The nanobody covered a mixed surface of helices and loops on its target, a DUF4240 domain-containing protein from Gammaproteobacteria. Acidic side chains lay beside a hydrophobic patch, with an arginine and a lysine also within the binder's reach.

Target sequence: MKDPWNPINEELREWAFDADALWPTQDFDLAVGELYLSEIILELASDDSCPKQRFFVRCAYLIVGDAVRTDYKTESKDDVEVFLEKAEKTGNTFLLKFVEHSKDLIQKPSKFDYDQWCDGGLANAQFKS

Starting nanobody: ELQLVESGGGLVQAGGSLTVSCAASGSIFRISYMGWSRQAPGKERELVAEITRHGSTNYADTVKGRFTISRDNAKNTLYLQMNSLKPEDTAMYYCAADTLGSTGGNEYIYWGQGTQVTVSG

Nothing was measured in the lab: every structure and outcome here was computed. Numbering is sequential along each chain and follows no antibody scheme.

Round 1 tried S102Q in CDR3, where the serine's backbone hydrogen-bonded to the target's Arg69. So edited, the binder was predicted to bind less strongly, and the start remained the running best. The variant had no reliable pose, and a backbone bond alone does not explain why the side chain mattered.

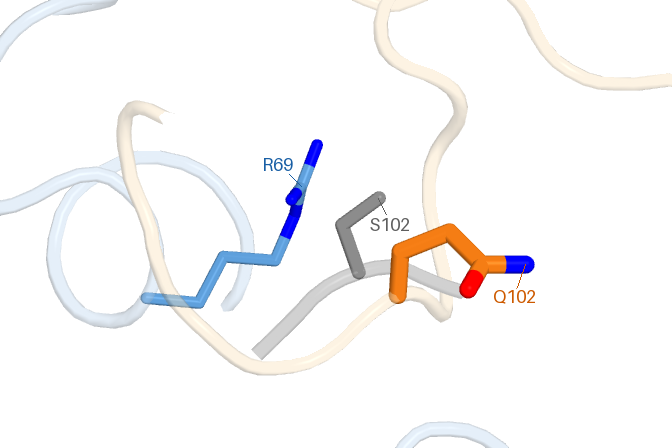
S102Q beside the target's Arg69, with the old side chain in gray, the new one in orange and target residues in blue. In every panel, a dashed line is a polar contact in that particular model; a bond that most other predictions lack is treated as absent in the text.

Round 2 made H54R in CDR2. The histidine lay against the target's Glu34 and Tyr36 and hydrogen-bonded to the latter. Predicted binding went down, so histidine stayed. The variant could not be placed with confidence; despite the acid nearby, a long arginine may have been a poor replacement for a compact ring.

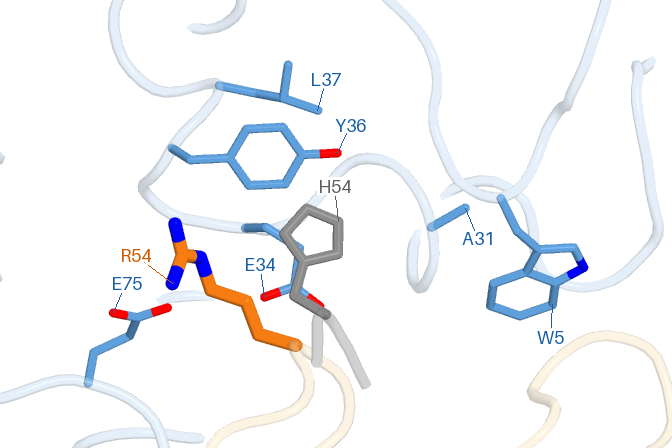
H54R with target residues including Glu34, Tyr36 and Glu75.

Round 3, S32N, altered a CDR1 serine that hydrogen-bonded to the target's Asp66 and Arg69. In the prediction it underperformed the running best and was dropped. No clear binding mode emerged, perhaps because the larger amide could not fit where the hydroxyl had.

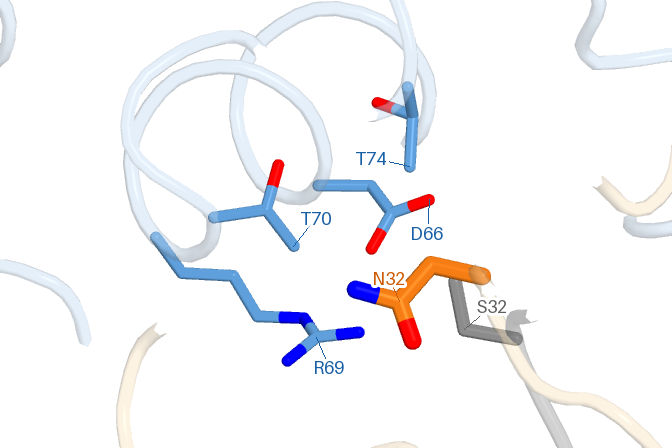
S32N laid onto the earlier pose, near the target's Asp66, Arg69, Thr70 and Thr74.

Round 4 brought D98N to CDR3, where the aspartate formed a salt bridge with the target's Arg69. This seemed to enhance predicted affinity, and the variant became the running best. Asn98 held Arg69 by a hydrogen bond, and the pose shifted. The binder's Arg30 left the target's Asp27 for Asp66 and the Gly33 backbone, its Glu50 settled against the target's Lys73, and its Phe29 came away from the target's Tyr114. A neutral amide may be cheaper to bury near an acidic surface, though the rearrangement could also have contributed.

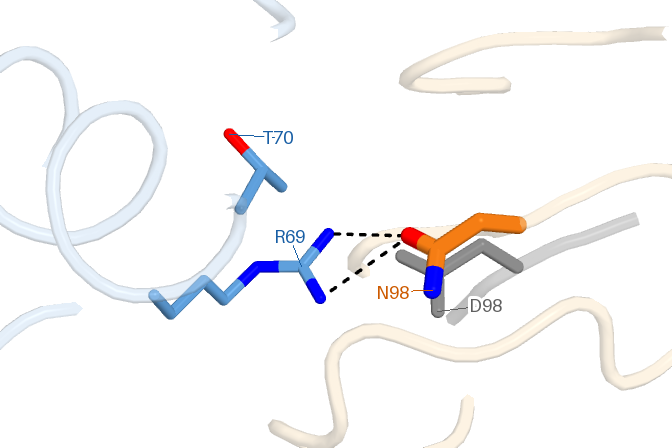
D98N with the target's Arg69 and Thr70.

Round 5 applied N98H to that same partner of Arg69. The binder was now expected to bind far less strongly, and asparagine was retained. With no dependable pose, I could only infer that the ring was too bulky for a site that had accommodated aspartate and asparagine.

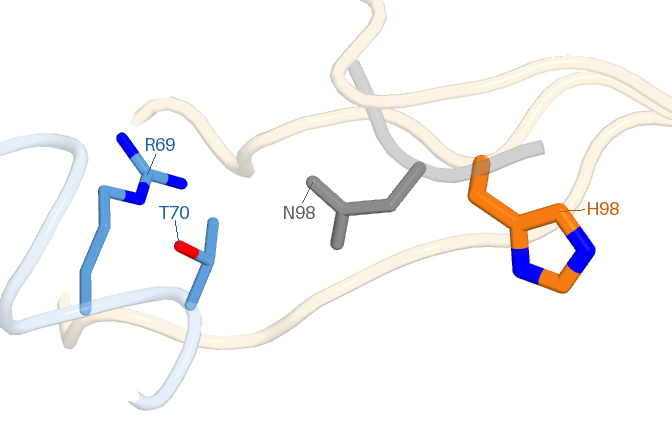
N98H with the target's Arg69 and Thr70.

Round 6 made G104F at a CDR3 glycine that only grazed the target's Arg69, Phe112 and Tyr114. Computed binding went down, and the substitution was set aside. The ring did pack against the target's Arg69 and Pro109, but the binder's Arg30 switched partners and its Arg53 lost a salt bridge to the target's Glu34. The added bulk probably disturbed more than it supplied.

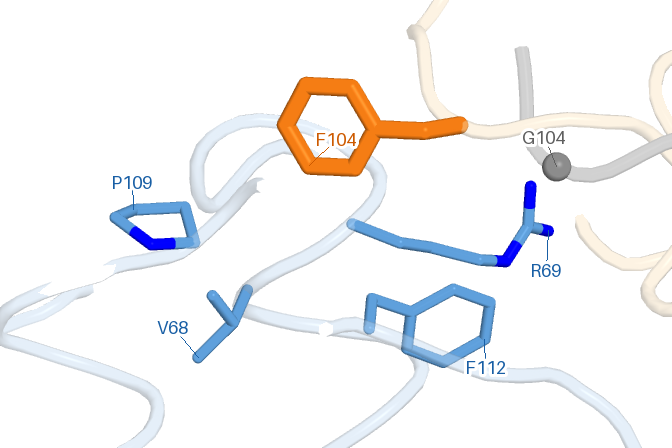
G104F, with the old binder laid onto the new pose, near the target's Val68, Arg69, Pro109 and Phe112.

Round 7 repeated H54R, now alongside Asn98. Here the histidine rested on the target's Glu34 and Tyr36 and hydrogen-bonded to Glu34. The modelled variant fell far short of the running best and was discarded. Again there was no trustworthy pose, suggesting that shape counted for more here than complementary charge.

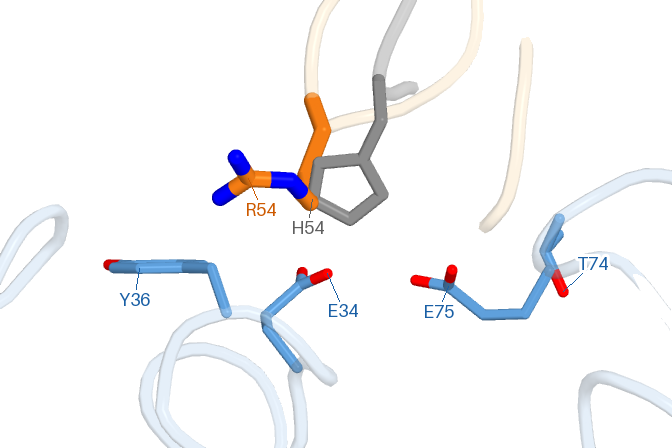
H54R with the target's Glu34, Tyr36, Thr74 and Glu75.

Round 8, G105R, replaced a CDR3 glycine whose backbone hydrogen-bonded to the target's Arg69. It appeared to diminish predicted affinity sharply, so glycine stayed. The complex was left uncertain. A large side chain may have distorted the loop, and positive charge near the target's Arg69 and Lys73 could have added to the cost.

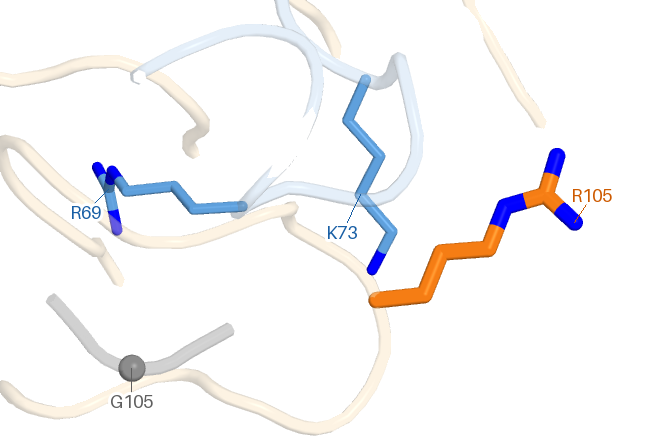
G105R laid onto the earlier pose, beside the target's Arg69 and Lys73.

Round 9 tried R30Q in CDR1. The arginine paired with the target's Asp66, lay on its Leu30 and hydrogen-bonded to its backbone at Leu30 and Gly33. With glutamine, the binder was predicted to bind much more weakly, and arginine was kept. No firm pose remained; a shorter, neutral side chain presumably could not sustain that network.

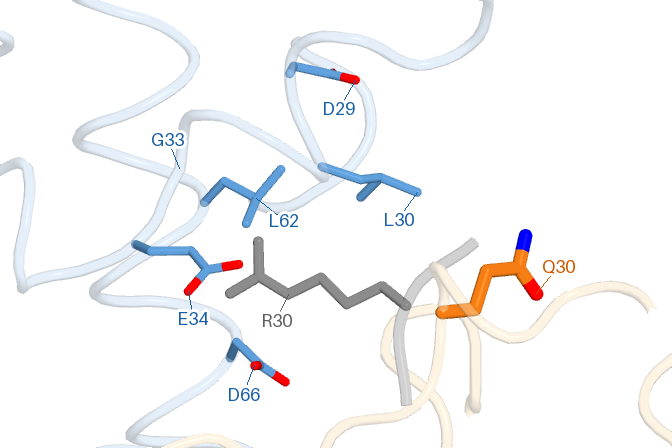
R30Q laid onto the earlier pose, with target residues including Leu30, Gly33 and Asp66.

Round 10 made F29L next door, where the phenylalanine no longer had any consistent contact with the target. Predicted binding went up, giving a new running best. Leucine made no lasting contact either, but the neighbouring Arg30 traded the target's Asp66 and Gly33 for salt bridges to Asp27 and Asp29 and a hydrogen bond to Tyr114. The binder's Glu50 also stopped packing against the target's Lys73. The effect was probably indirect, through the shape of CDR1, although Arg30 had made the same switch with G104F, so that alone cannot explain it.

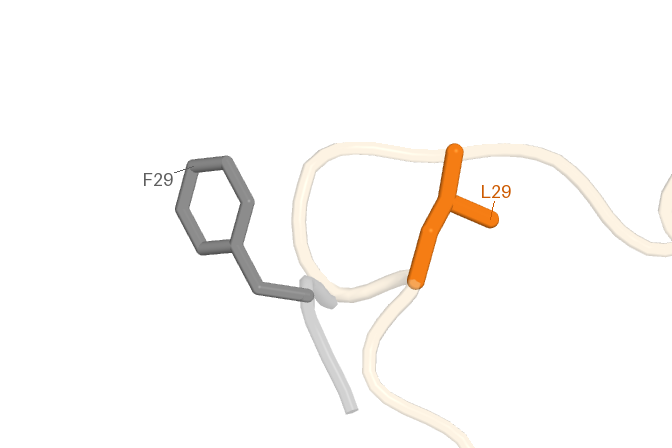
F29L, with the old binder laid onto the new pose and no target residue close enough to draw.

Round 11, Y33E, changed a CDR1 tyrosine that leaned on the target's Lys73. The variant was computed to underperform the running best by a wide margin and was dropped. It had no convincing pose. Glutamate might in principle pair with lysine, but the binder's Glu50 was already nearby, and the ring's packing surface was probably worth more.

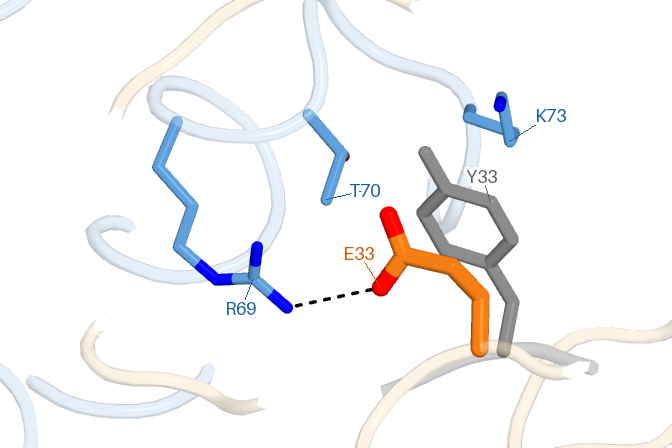
Y33E with the target's Arg69, Thr70 and Lys73.

Round 12 tried R30I. By then the arginine bridged the target's Asp27 and Asp29, lay against Leu30, and hydrogen-bonded to Tyr114 and the Cys118 backbone. The substitution seemed to cut modelled affinity severely and was not kept. The binder could not be placed reliably. Taken with glutamine, this suggested that neither polarity nor hydrophobicity could replace arginine's reach and charge.

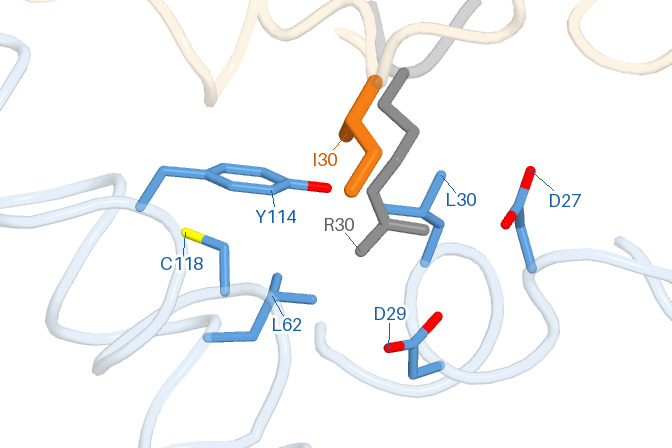
R30I with target residues including Asp27, Asp29, Leu30, Tyr114 and Cys118.

Round 13, Y33F, removed just the hydroxyl from the ring lying on the target's Lys73. This binder was expected to bind less strongly, so tyrosine stayed. Phenylalanine preserved the packing, but the binder's Arg30 lost the target's Asp29 and Cys118, and its Leu100 lost the target's Leu62. The ring apparently did part of the job, while the hydroxyl may have helped seat the binder.

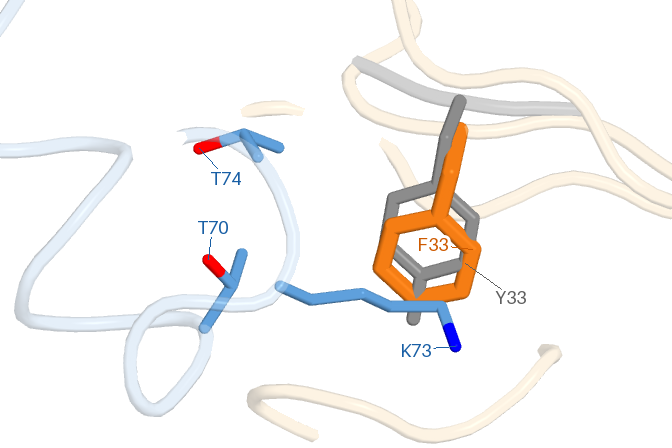
Y33F with the target's Thr70, Lys73 and Thr74.

Round 14 made R53Y in CDR2, where the arginine formed a salt bridge with the target's Asp66 and hydrogen-bonded to its backbone at Leu30 and Gly33. Predicted binding dropped steeply, and arginine was retained. There was no settled pose, plausibly because tyrosine could neither balance the acid nor donate the same spread of hydrogen bonds.

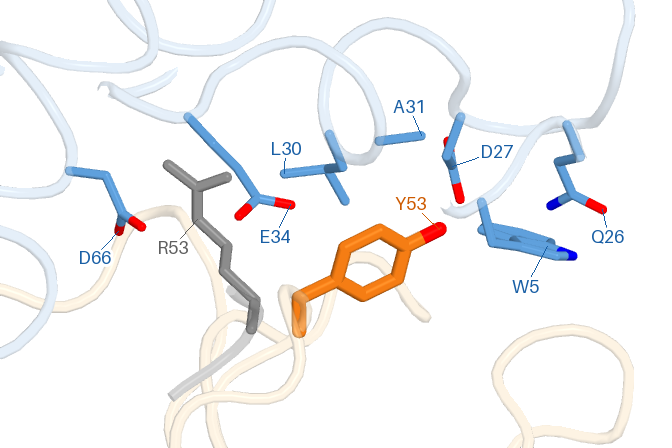
R53Y with target residues including Leu30, Glu34 and Asp66.

Round 15, G105W, returned to a glycine that now only brushed the target's Arg69 and Thr70. The prediction put it far behind the running best, and it was discarded. The binder took a different pose, in which the tryptophan found no stable contact. Since arginine had also fared badly, the loop probably needed glycine's small size or flexibility.

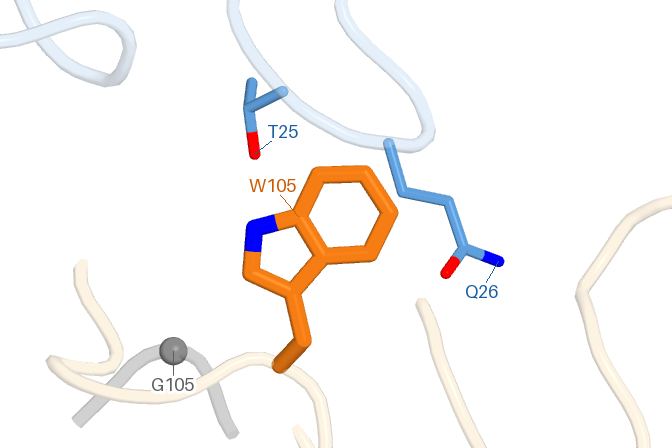
G105W, with the old binder laid onto the new pose, near the target's Thr25 and Gln26.

Round 16 tried G104S at the adjacent glycine, by then without any persistent target contact. It seemed to enhance predicted affinity and was carried forward. The serine merely skimmed the target's Arg69, so contacts did not explain the gain. A small polar side chain may have steadied the loop without the crowding of phenylalanine.

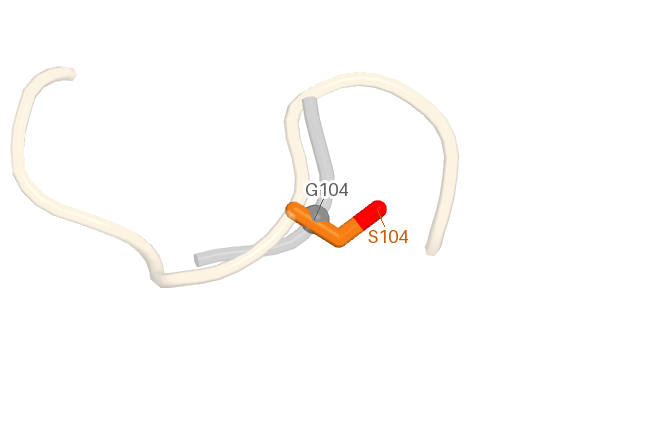
G104S, with no target residue close enough to draw.

Round 17 made G101T at a CDR3 glycine in glancing contact with the target's Tyr114. With threonine, the binder was predicted to bind more strongly and became the running best. The new side chain packed against Tyr114, probably filling space that glycine had left empty, and its branching may also have stiffened the loop.

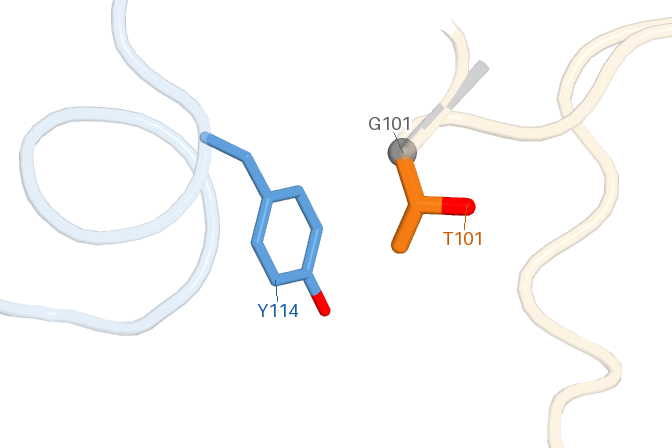
G101T with the target's Tyr114.

The best design overall carried F29L, D98N, G101T and G104S. It ranked far above the start, with a confidently predicted interface.

Final nanobody: ELQLVESGGGLVQAGGSLTVSCAASGSILRISYMGWSRQAPGKERELVAEITRHGSTNYADTVKGRFTISRDNAKNTLYLQMNSLKPEDTAMYYCAANTLTSTSGNEYIYWGQGTQVTVSG

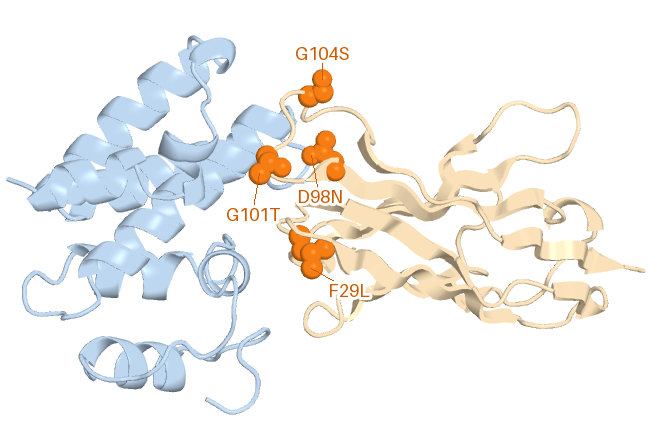
The whole final complex, with the target in pale blue, the binder in pale orange and side chains that differ from the start as orange spheres.

Against this target, the predictions favored arginines at binder positions 30 and 53, reaching the target's Asp27, Asp29 and Asp66 and nearby backbone. They preferred the binder's Tyr33 against the target's Lys73, and its His54 against the target's Glu34. Around the target's Arg69 they favored compact polar residues, the binder's Ser32, neutral Asn98 and Ser102, with backbone hydrogen bonds from positions 99 and 102. The binder's Leu100 covered the hydrophobic patch of Leu30, Leu62, Tyr114 and Cys118, its Glu50 paired with the target's Lys73, and its framework Asn73 lay on the target's Trp5, though none of these binder positions was varied.

At the margins, the predictions favored modest side chains on the binder: leucine at 29, threonine at 101 and serine at 104. They argued against replacing either interface arginine, giving up the ring or hydroxyl of Tyr33, putting arginine at 54, or introducing bulk at 32, 98, 102, 104 or 105.